User: The target is the DUF892 family protein from Escherichia coli.

Target sequence: MMSLWDALRMNMMISYQELVRTFLSGYVFEQFEIACYTSLLAAAKNAGDTASIPTIEAILNEEKQMADWLIQNIPQTTEKFLIRSETDGVEAKK

Starting minibinder: DPEARIVSRIKRAAPRLFRQMIEDLGLDEGEFEDKLEELRDEADEVKSPRELVRFLRRFRRKMQILIDAFARRQ

Co-folded model of the target and the binder:
């Protein structure tokens, strides 16, 4: 199954404005996931729910890795959008 | 029970984020209304940390649908 982030990689063919928005939205989503699992992990530890802890920790690590990938791509994508906007003057499509 | 309260807050926040993401990506709200309602129904069934984890994985797949729809707009 194609992951959420494989679709972002394939989107390098769309306008830089749309790509910037996609990476920003993807990063926000990953941070929501990280916050959810971080809170749940703390609550599970407090409650003594040791059965849930390894699963939550594994997922939290995956979400952090995906967030790292997204944030590393945002400056590059933003720079390309800004350079194109200065050169061409207008986004190619709405 | 603190754990149950955290579970309840998270499951309620996910549908709100889904709707916000539809707007942020400039997608047609009508196109995704069925998926939003499904997400709300799924959230209502969550009562435990294990169920919340499964719910959040399903929520991620629904978010994938939004991102895919945005990508195909081009």
């Amino acid at each position: 199954m194609m992951s959420l982030w494989d679709a972002l990689r394939m989107n390098m063919m769309i306008s830089y404005q749309e790509l910037v928005r996609t990476f920003l939205s993807g990063y926000v989503f990953e941070q929501f996931e990280i916050a959810c699992y971080t809170s749940l992990l703390a609550a599970a530890k407090n409650a003594g729910d040791t059965a849930s802890i390894p699963t939550i920790e594994a997922i939290l690590n995956e979400e952090k890795q995906m967030a790292d990938w997204l944030i590393q791509n945002i400056p590059q994508t933003t720079e390309k959008f800004l350079i194109r906007s200065e050169t061409d003057g207008v986004e190619a499509k709405k | 029970d603190p754990e149950a309260r955290i579970v309840s807050r998270i499951k309620r926040a996910a549908p709100r984020l889904f709707r916000q993401m539809i707007e942020d990506l400039g997608l047609d709200e009508g196109e995704f209304e069925d998926k939003l309602e499904e997400l709300r129904d799924e959230a209502d069934e969550v009562k435990s940390p294990r169920e919340l984890v499964r719910f959040l994985r399903r929520f991620r797949r629904k978010m994938q649908i939004l991102i895919d729809a945005f990508a195909r707009r081009q």

Every binding outcome here is a prediction drawn from computed models of the two proteins together, with nothing measured.

The first step is p.Leu56Tyr, in the binder's third helix. How does it fare?

Model: It scores far below the starting design, which remains the parent. Leu56 rests against the target's Tyr37, whereas the tyrosine variant has no reliable modelled placement. A rigid ring with a hydroxyl may be too bulky for the space that leucine fills.

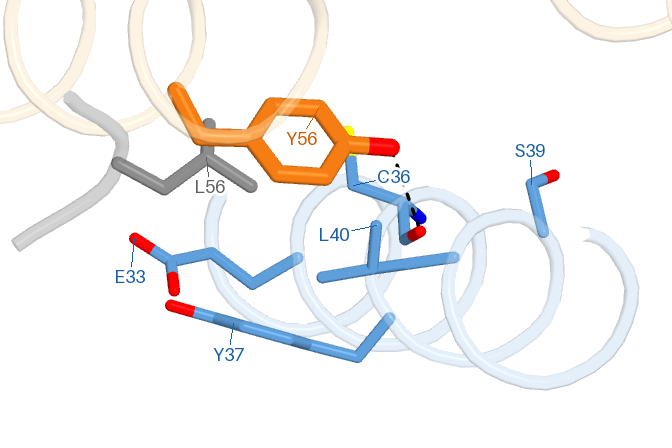
The p.Leu56Tyr swap near target Cys36, Tyr37 and Leu40, with the old side chain gray, the new one orange and target residues blue. Dashes in these pictures mark polar contacts in a single prediction; the text counts only contacts that most of the models share.

User: What about p.Ala71Ser, near the end of that helix?

Model: It scores about level with the parent and is not kept. Ala71 only grazes the target's Asn11 and Ile14, and serine just brushes target Ala7. Binder Ile67 also picks up target Trp5. This edge position seems to tolerate a small polar group without profiting from it.

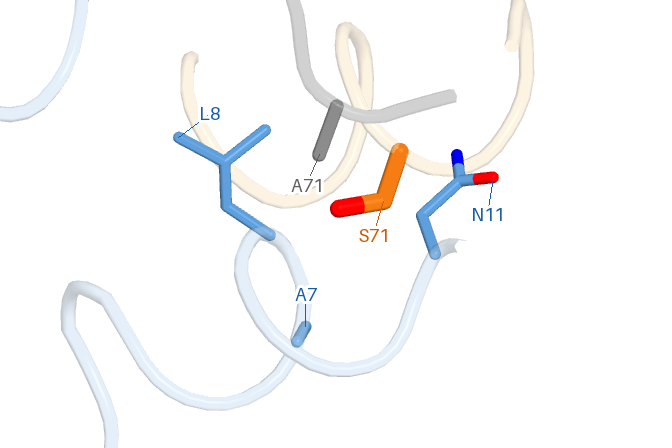
The p.Ala71Ser swap beside target Ala7, Leu8 and Asn11.

User: And p.Ile10Arg, in the first helix?

Model: That scores far below the parent and is dropped. Ile10 lies against the target's Cys36, and with arginine the complex cannot be modelled with confidence. Putting a long, charged side chain into a nonpolar contact probably costs both the fit and the charge's access to water.

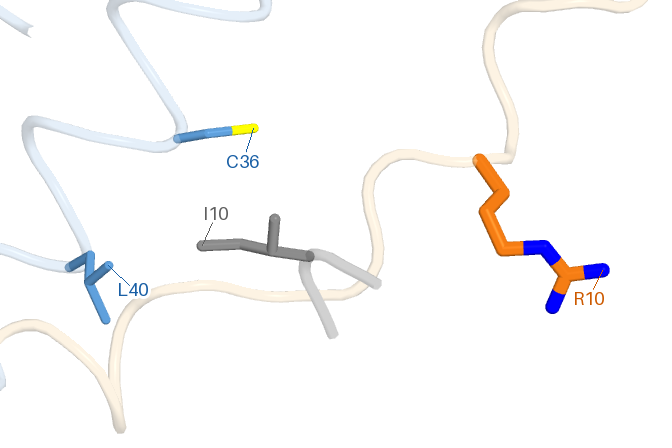
The p.Ile10Arg variant laid onto the parent's pose, near target Cys36 and Leu40.

User: How does p.Phe70Tyr do, late in the third helix?

Model: The two score about the same, so the parent stays. Phe70 leans on the target's Glu18, Arg21 and Thr22, and tyrosine keeps Glu18 and Arg21. These polar surroundings can presumably accommodate a hydroxyl, but it finds no hydrogen-bond partner on the target.

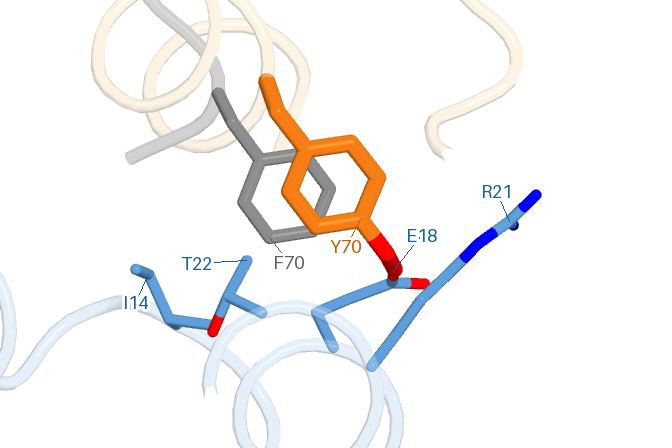
The p.Phe70Tyr swap among target Glu18, Arg21 and Thr22.

User: What happens with p.Leu17Tyr, in the first helix?

Model: It scores above the parent and takes its place. Leucine meets only the target's Phe32, while tyrosine reaches both Phe29 and Phe32. Elsewhere, binder Arg60 gains a salt bridge to target Glu33, and binder Ala14 loosens from Phe32. The likely benefit is an aromatic ring spanning two exposed target rings.

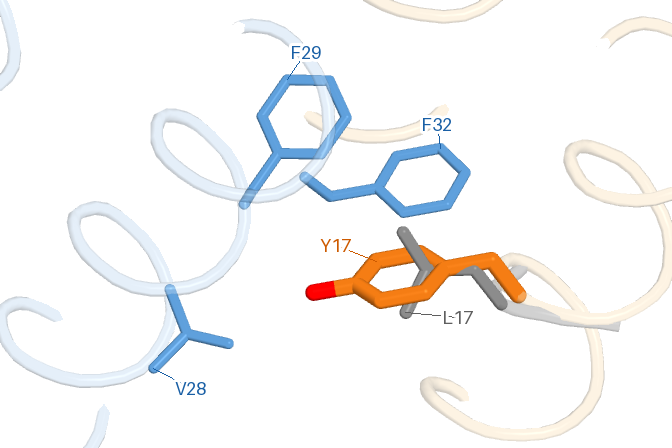
The p.Leu17Tyr swap facing target Val28, Phe29 and Phe32.

User: What if p.Glu3Arg and p.Ala14Leu, in the first helix, come together with p.Met63Leu, in the third?

Model: The combination scores far below the parent, and none of it carries forward. In the parent, Glu3 touches the target's Ala43, Ala47 and like-charged Asp49, Ala14 skims target Phe32, and Met63 sits on target Phe29. The variant has no dependable pose. Arginine might look suited to Asp49, but its effect cannot be separated from those of the leucines.

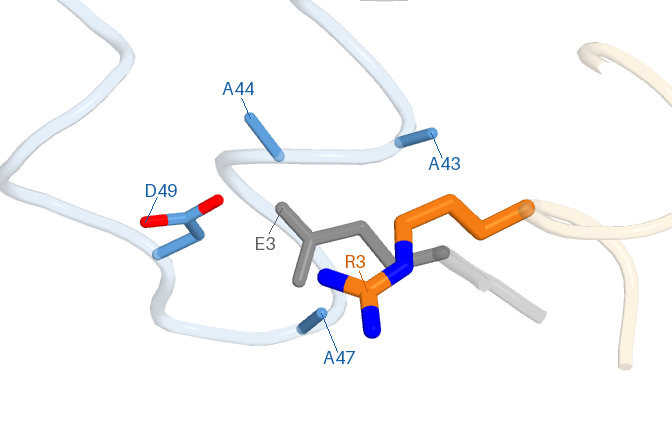
The p.Glu3Arg swap near target Ala43, Ala47 and Asp49.

User: How about p.Leu52Met, p.Arg60Tyr and p.Phe70Trp, all in the third helix?

Model: Together they score far below the parent and are discarded. Leu52 covers the target's Leu40 and Phe70 meets its Glu18. Arg60 lies on target Phe29 while forming salt bridges with Glu30, Glu33 and Glu63. No convincing complex emerges for the variant. Removing a positive charge from that acidic cluster is a plausible cause, though no swap is isolated.

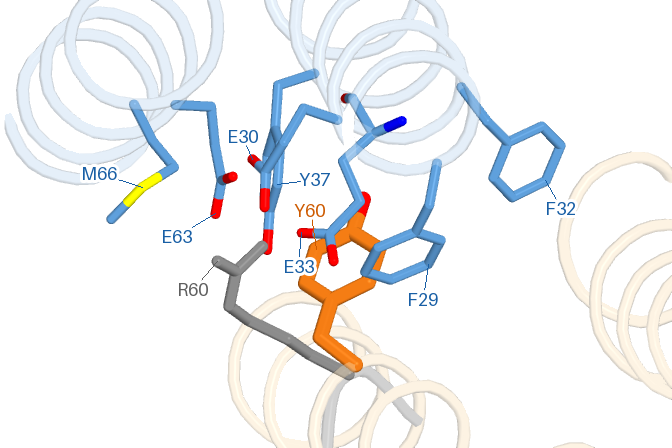
The p.Arg60Tyr swap, laid onto the parent's pose, amid target Phe29, Glu30, Glu33 and Glu63.

User: And p.Pro2Arg, at the binder's beginning, with p.Arg57Lys and p.Phe70Asn in the third helix?

Model: This set scores below the parent, which stays. Position 2 hardly reaches the target's Asn46 either way. Arg57 rests on target Ile59 and pairs with Glu62, but lysine loses that salt bridge and only skims Tyr37 and Ile59. Asn70 gives up the ring's contact with target Glu18 and merely brushes Thr22. Either loss could matter, and lysine shows that keeping a charge need not keep its pairing.

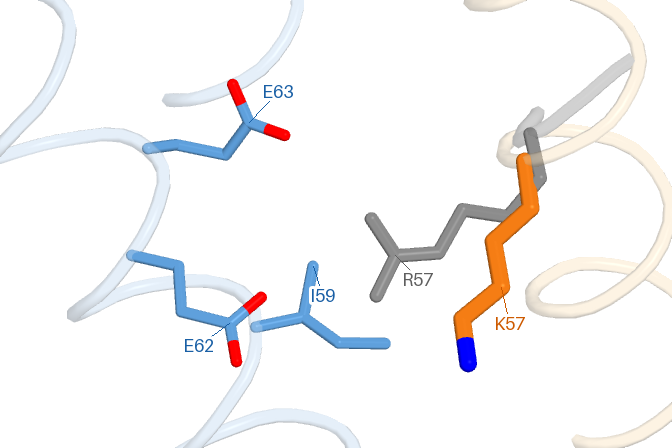
The p.Arg57Lys swap near target Ile59, Glu62 and Glu63.

User: What does p.Glu3Trp do alone?

Model: It scores far below the parent and is not retained. Tryptophan trades glutamate's contacts with the target's Ala47 and Asp49 for Leu40, keeping Ala43. Binder Leu56 gains target Cys36, but binder Ile6 comes off Ser39 and Ala43, and binder Tyr17 off Phe29. The large ring appears to displace the first helix, outweighing any relief from charge repulsion.

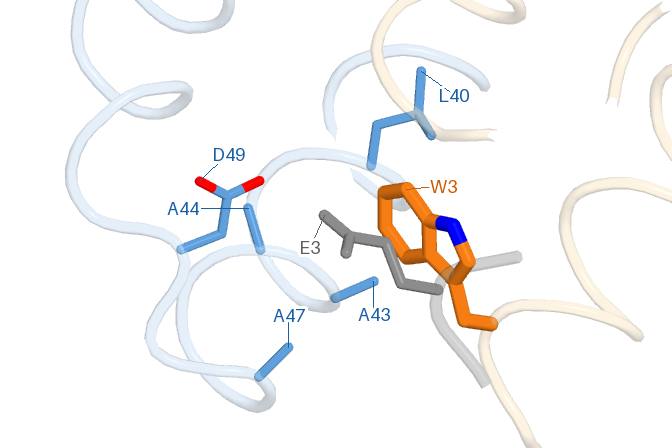
The p.Glu3Trp swap beside target Leu40, Ala43, Ala47 and Asp49.

User: And p.Ala14Ser, in the first helix?

Model: The variant scores far below the parent, so alanine stays. Ala14 has only a glancing contact with the target's Phe32, yet serine leaves the binder without a trustworthy placement. The contacts do not explain so large a drop. Alanine may help the binder's own fold, since serine is more polar and less favorable in helices.

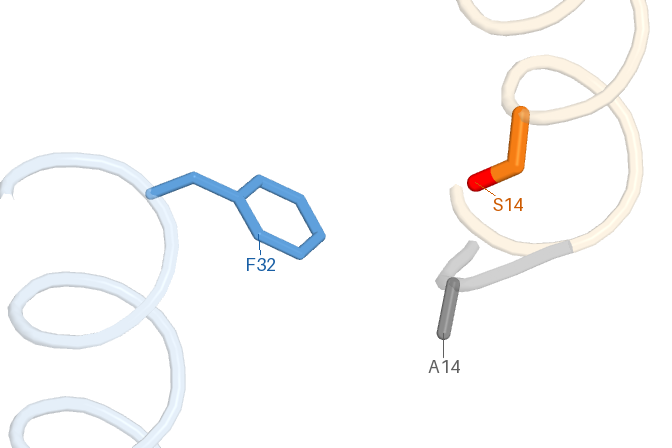
The p.Ala14Ser variant laid onto the parent's pose, next to target Phe32.

User: What comes of p.Ile67Phe, in the third helix?

Model: It scores above the parent and is carried forward. In the parent, Ile67 scarcely reaches the target's Thr22. Phenylalanine settles against target Leu4, Ser25, Gly26 and Phe29. Glycine has no side chain, so the ring probably fills a shallow hollow over Gly26 that isoleucine leaves open.

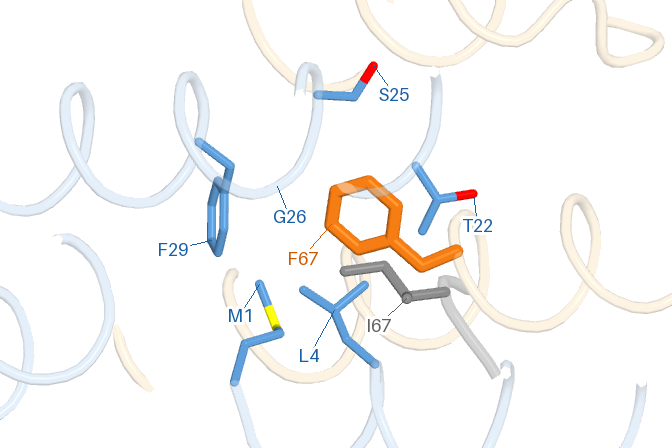
The p.Ile67Phe swap among target Leu4, Ser25, Gly26 and Phe29.

User: How do p.Tyr17Thr, p.Phe67Glu and p.Ala71Asp fare together?

Model: They score far below the parent and are all dropped. By now Tyr17 hydrogen-bonds to the backbone of target Phe29 as well as touching Phe29 and Phe32. Phe67 covers the Gly26 patch, and Ala71 meets target Ala7. The variant's position on the target is uncertain. Losing both rings and adding acids at largely nonpolar contacts probably hurts, but the blame cannot be divided.

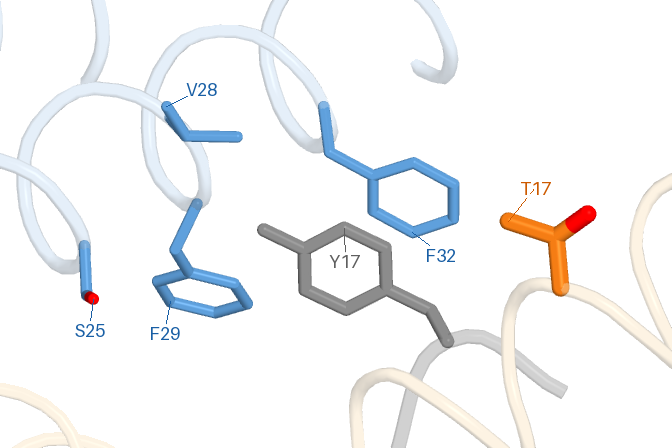
The p.Tyr17Thr swap, laid onto the parent's pose, near target Val28, Phe29 and Phe32.

User: What about p.Arg50Gln, p.Val53Ala and p.Arg72Lys, along the third helix?

Model: This trio scores far below the parent, which is unchanged. Arg50 only grazes the target's Ser52, Val53 lightly touches a patch including target Tyr37, Leu40 and Ile56, and Arg72 has no lasting target contact. Even so, the variant has no reliable docked arrangement. Shrinking valine might leave a gap, but such light contacts do not settle the cause.

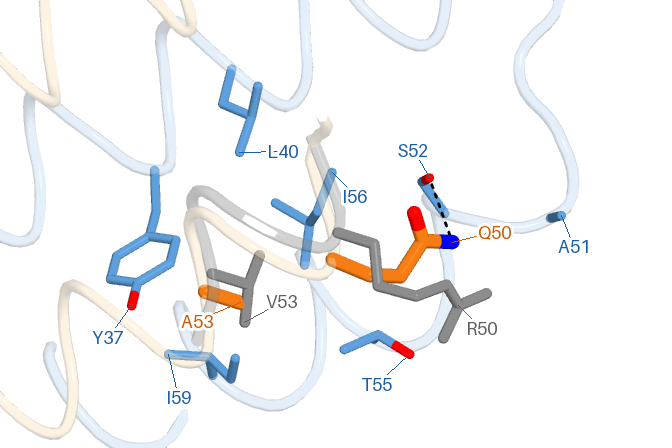
The p.Val53Ala and p.Arg50Gln swaps near target Tyr37, Leu40, Ser52 and Ile56.

User: And p.Met63Glu, in the same helix?

Model: It scores far below the parent, so methionine stays. Both side chains touch the target's Phe29, but glutamate brings a negative charge close to target Glu33. Binder Arg60 loses its salt bridge to Glu33, Tyr17 loses its backbone hydrogen bond, and binder Met21 shifts from target Ser25 to Phe29. Repulsion seems to unsettle the center of the interface.

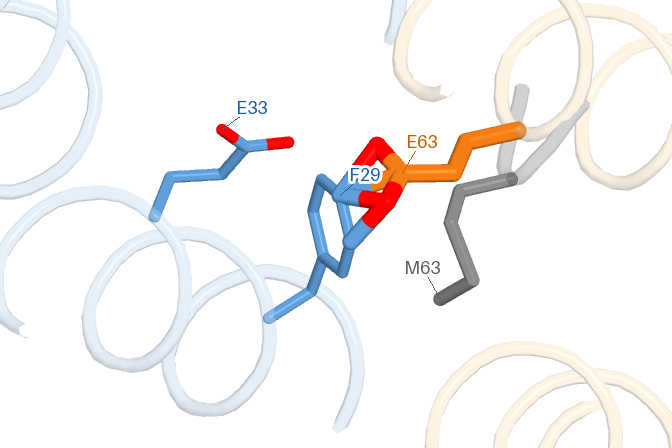
The p.Met63Glu swap beside target Phe29 and Glu33.

User: How does p.Leu25Phe do, in the first helix?

Model: This one scores above the parent and becomes the new parent. Leucine barely reaches the target's Ser25, whereas phenylalanine lies against it. Binder Met21 gives up Ser25, and binder Arg60 replaces Phe67 against target Leu4. The longer, flat ring may cover the small serine better, though the contacts are more reshuffled than expanded.

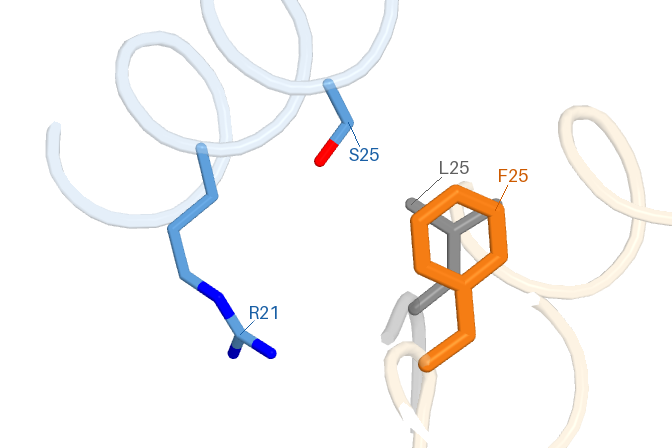
The p.Leu25Phe swap near target Arg21 and Ser25.

User: What about p.Leu36Glu, in the second helix, with p.Pro49Ile and p.Asp68Glu, in the third?

Model: The combination scores above the parent, and all three swaps are kept. Position 36 makes no steady target contact either way, and Glu68 only brushes target Leu4. Ile49 keeps proline's contact with target Leu40 and adds Ala44.

Binder Val53 now rests on target Ile56, and binder Glu3 hydrogen-bonds to Asn46 and escapes the charge of Asp49. Binder Ile6 and Arg60 let go of target Ser39 and Leu4, respectively. Fuller nonpolar packing by isoleucine is a reasonable explanation, but no swap can take sole credit.

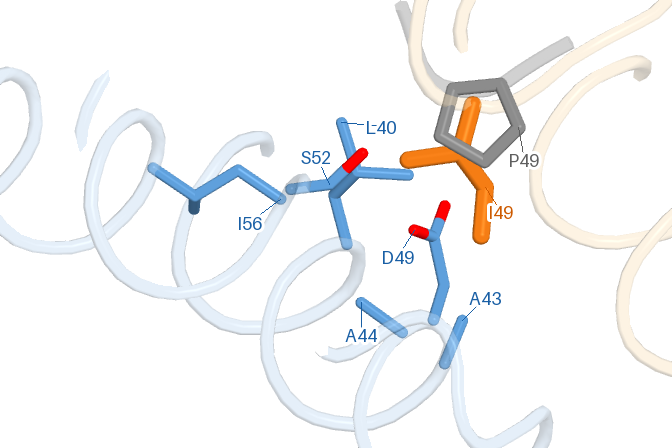
The p.Pro49Ile swap among target Leu40, Ala43, Ala44 and Ile56.

User: And p.Tyr17Trp?

Model: It scores far below the parent, so tyrosine stays. Tryptophan keeps the target's Phe29 and Phe32 and adds Val28, but loses the hydrogen bond to Phe29's backbone. Binder Ile10, Met21 and Ile49 gain contacts, while binder Glu3 and Ile6 leave target Ala43 and binder Phe67 leaves Phe29. Tyrosine's single ring and hydroxyl seem to fit where a double ring disturbs its neighbors.

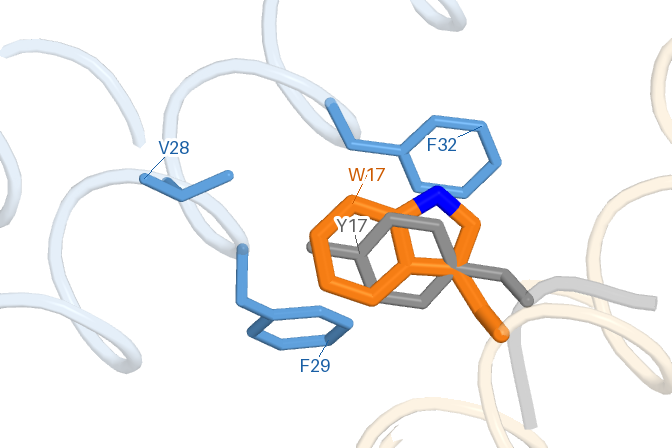
The p.Tyr17Trp swap against target Val28, Phe29 and Phe32.

User: Which design is best overall?

Model: The current parent, which scores far above the starting design and has a confidently predicted interface. It carries p.Leu17Tyr, p.Leu25Phe, p.Leu36Glu, p.Pro49Ile, p.Ile67Phe and p.Asp68Glu.

Final sequence: DPEARIVSRIKRAAPRYFRQMIEDFGLDEGEFEDKEEELRDEADEVKSIRELVRFLRRFRRKMQILFEAFARRQ

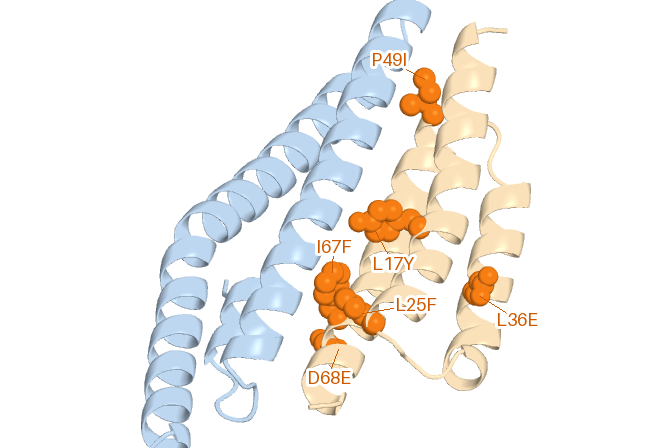
The whole final complex, with the target pale blue, the binder pale orange and side chains that differ from the start as orange spheres.

User: What does this target want from a binder?

Model: The predictions favor aromatic and nonpolar cover around the target's Phe29 and Phe32, supplied by binder Tyr17, Phe59 and Met63. They also favor phenylalanine at binder positions 67 and 25, over the target's small Gly26 and Ser25.

Along target Cys36, Tyr37, Leu40 and Ile56, the best model uses aliphatic side chains: binder Ile10, Ile49, Leu52, Val53 and Leu56. Binder Arg60 pairs with target Glu30, Glu33 and Glu63, and Arg57 with Glu62 and Glu63, although neither arginine is changed alone. At the edge, position 70 accepts phenylalanine or tyrosine, and 71 alanine or serine.

The predictions disfavor oversized rings, namely tryptophan at binder position 3 or 17 and tyrosine at 56. They also argue against arginine at 10, serine at 14 and an acid at 63, beside the target's Glu33.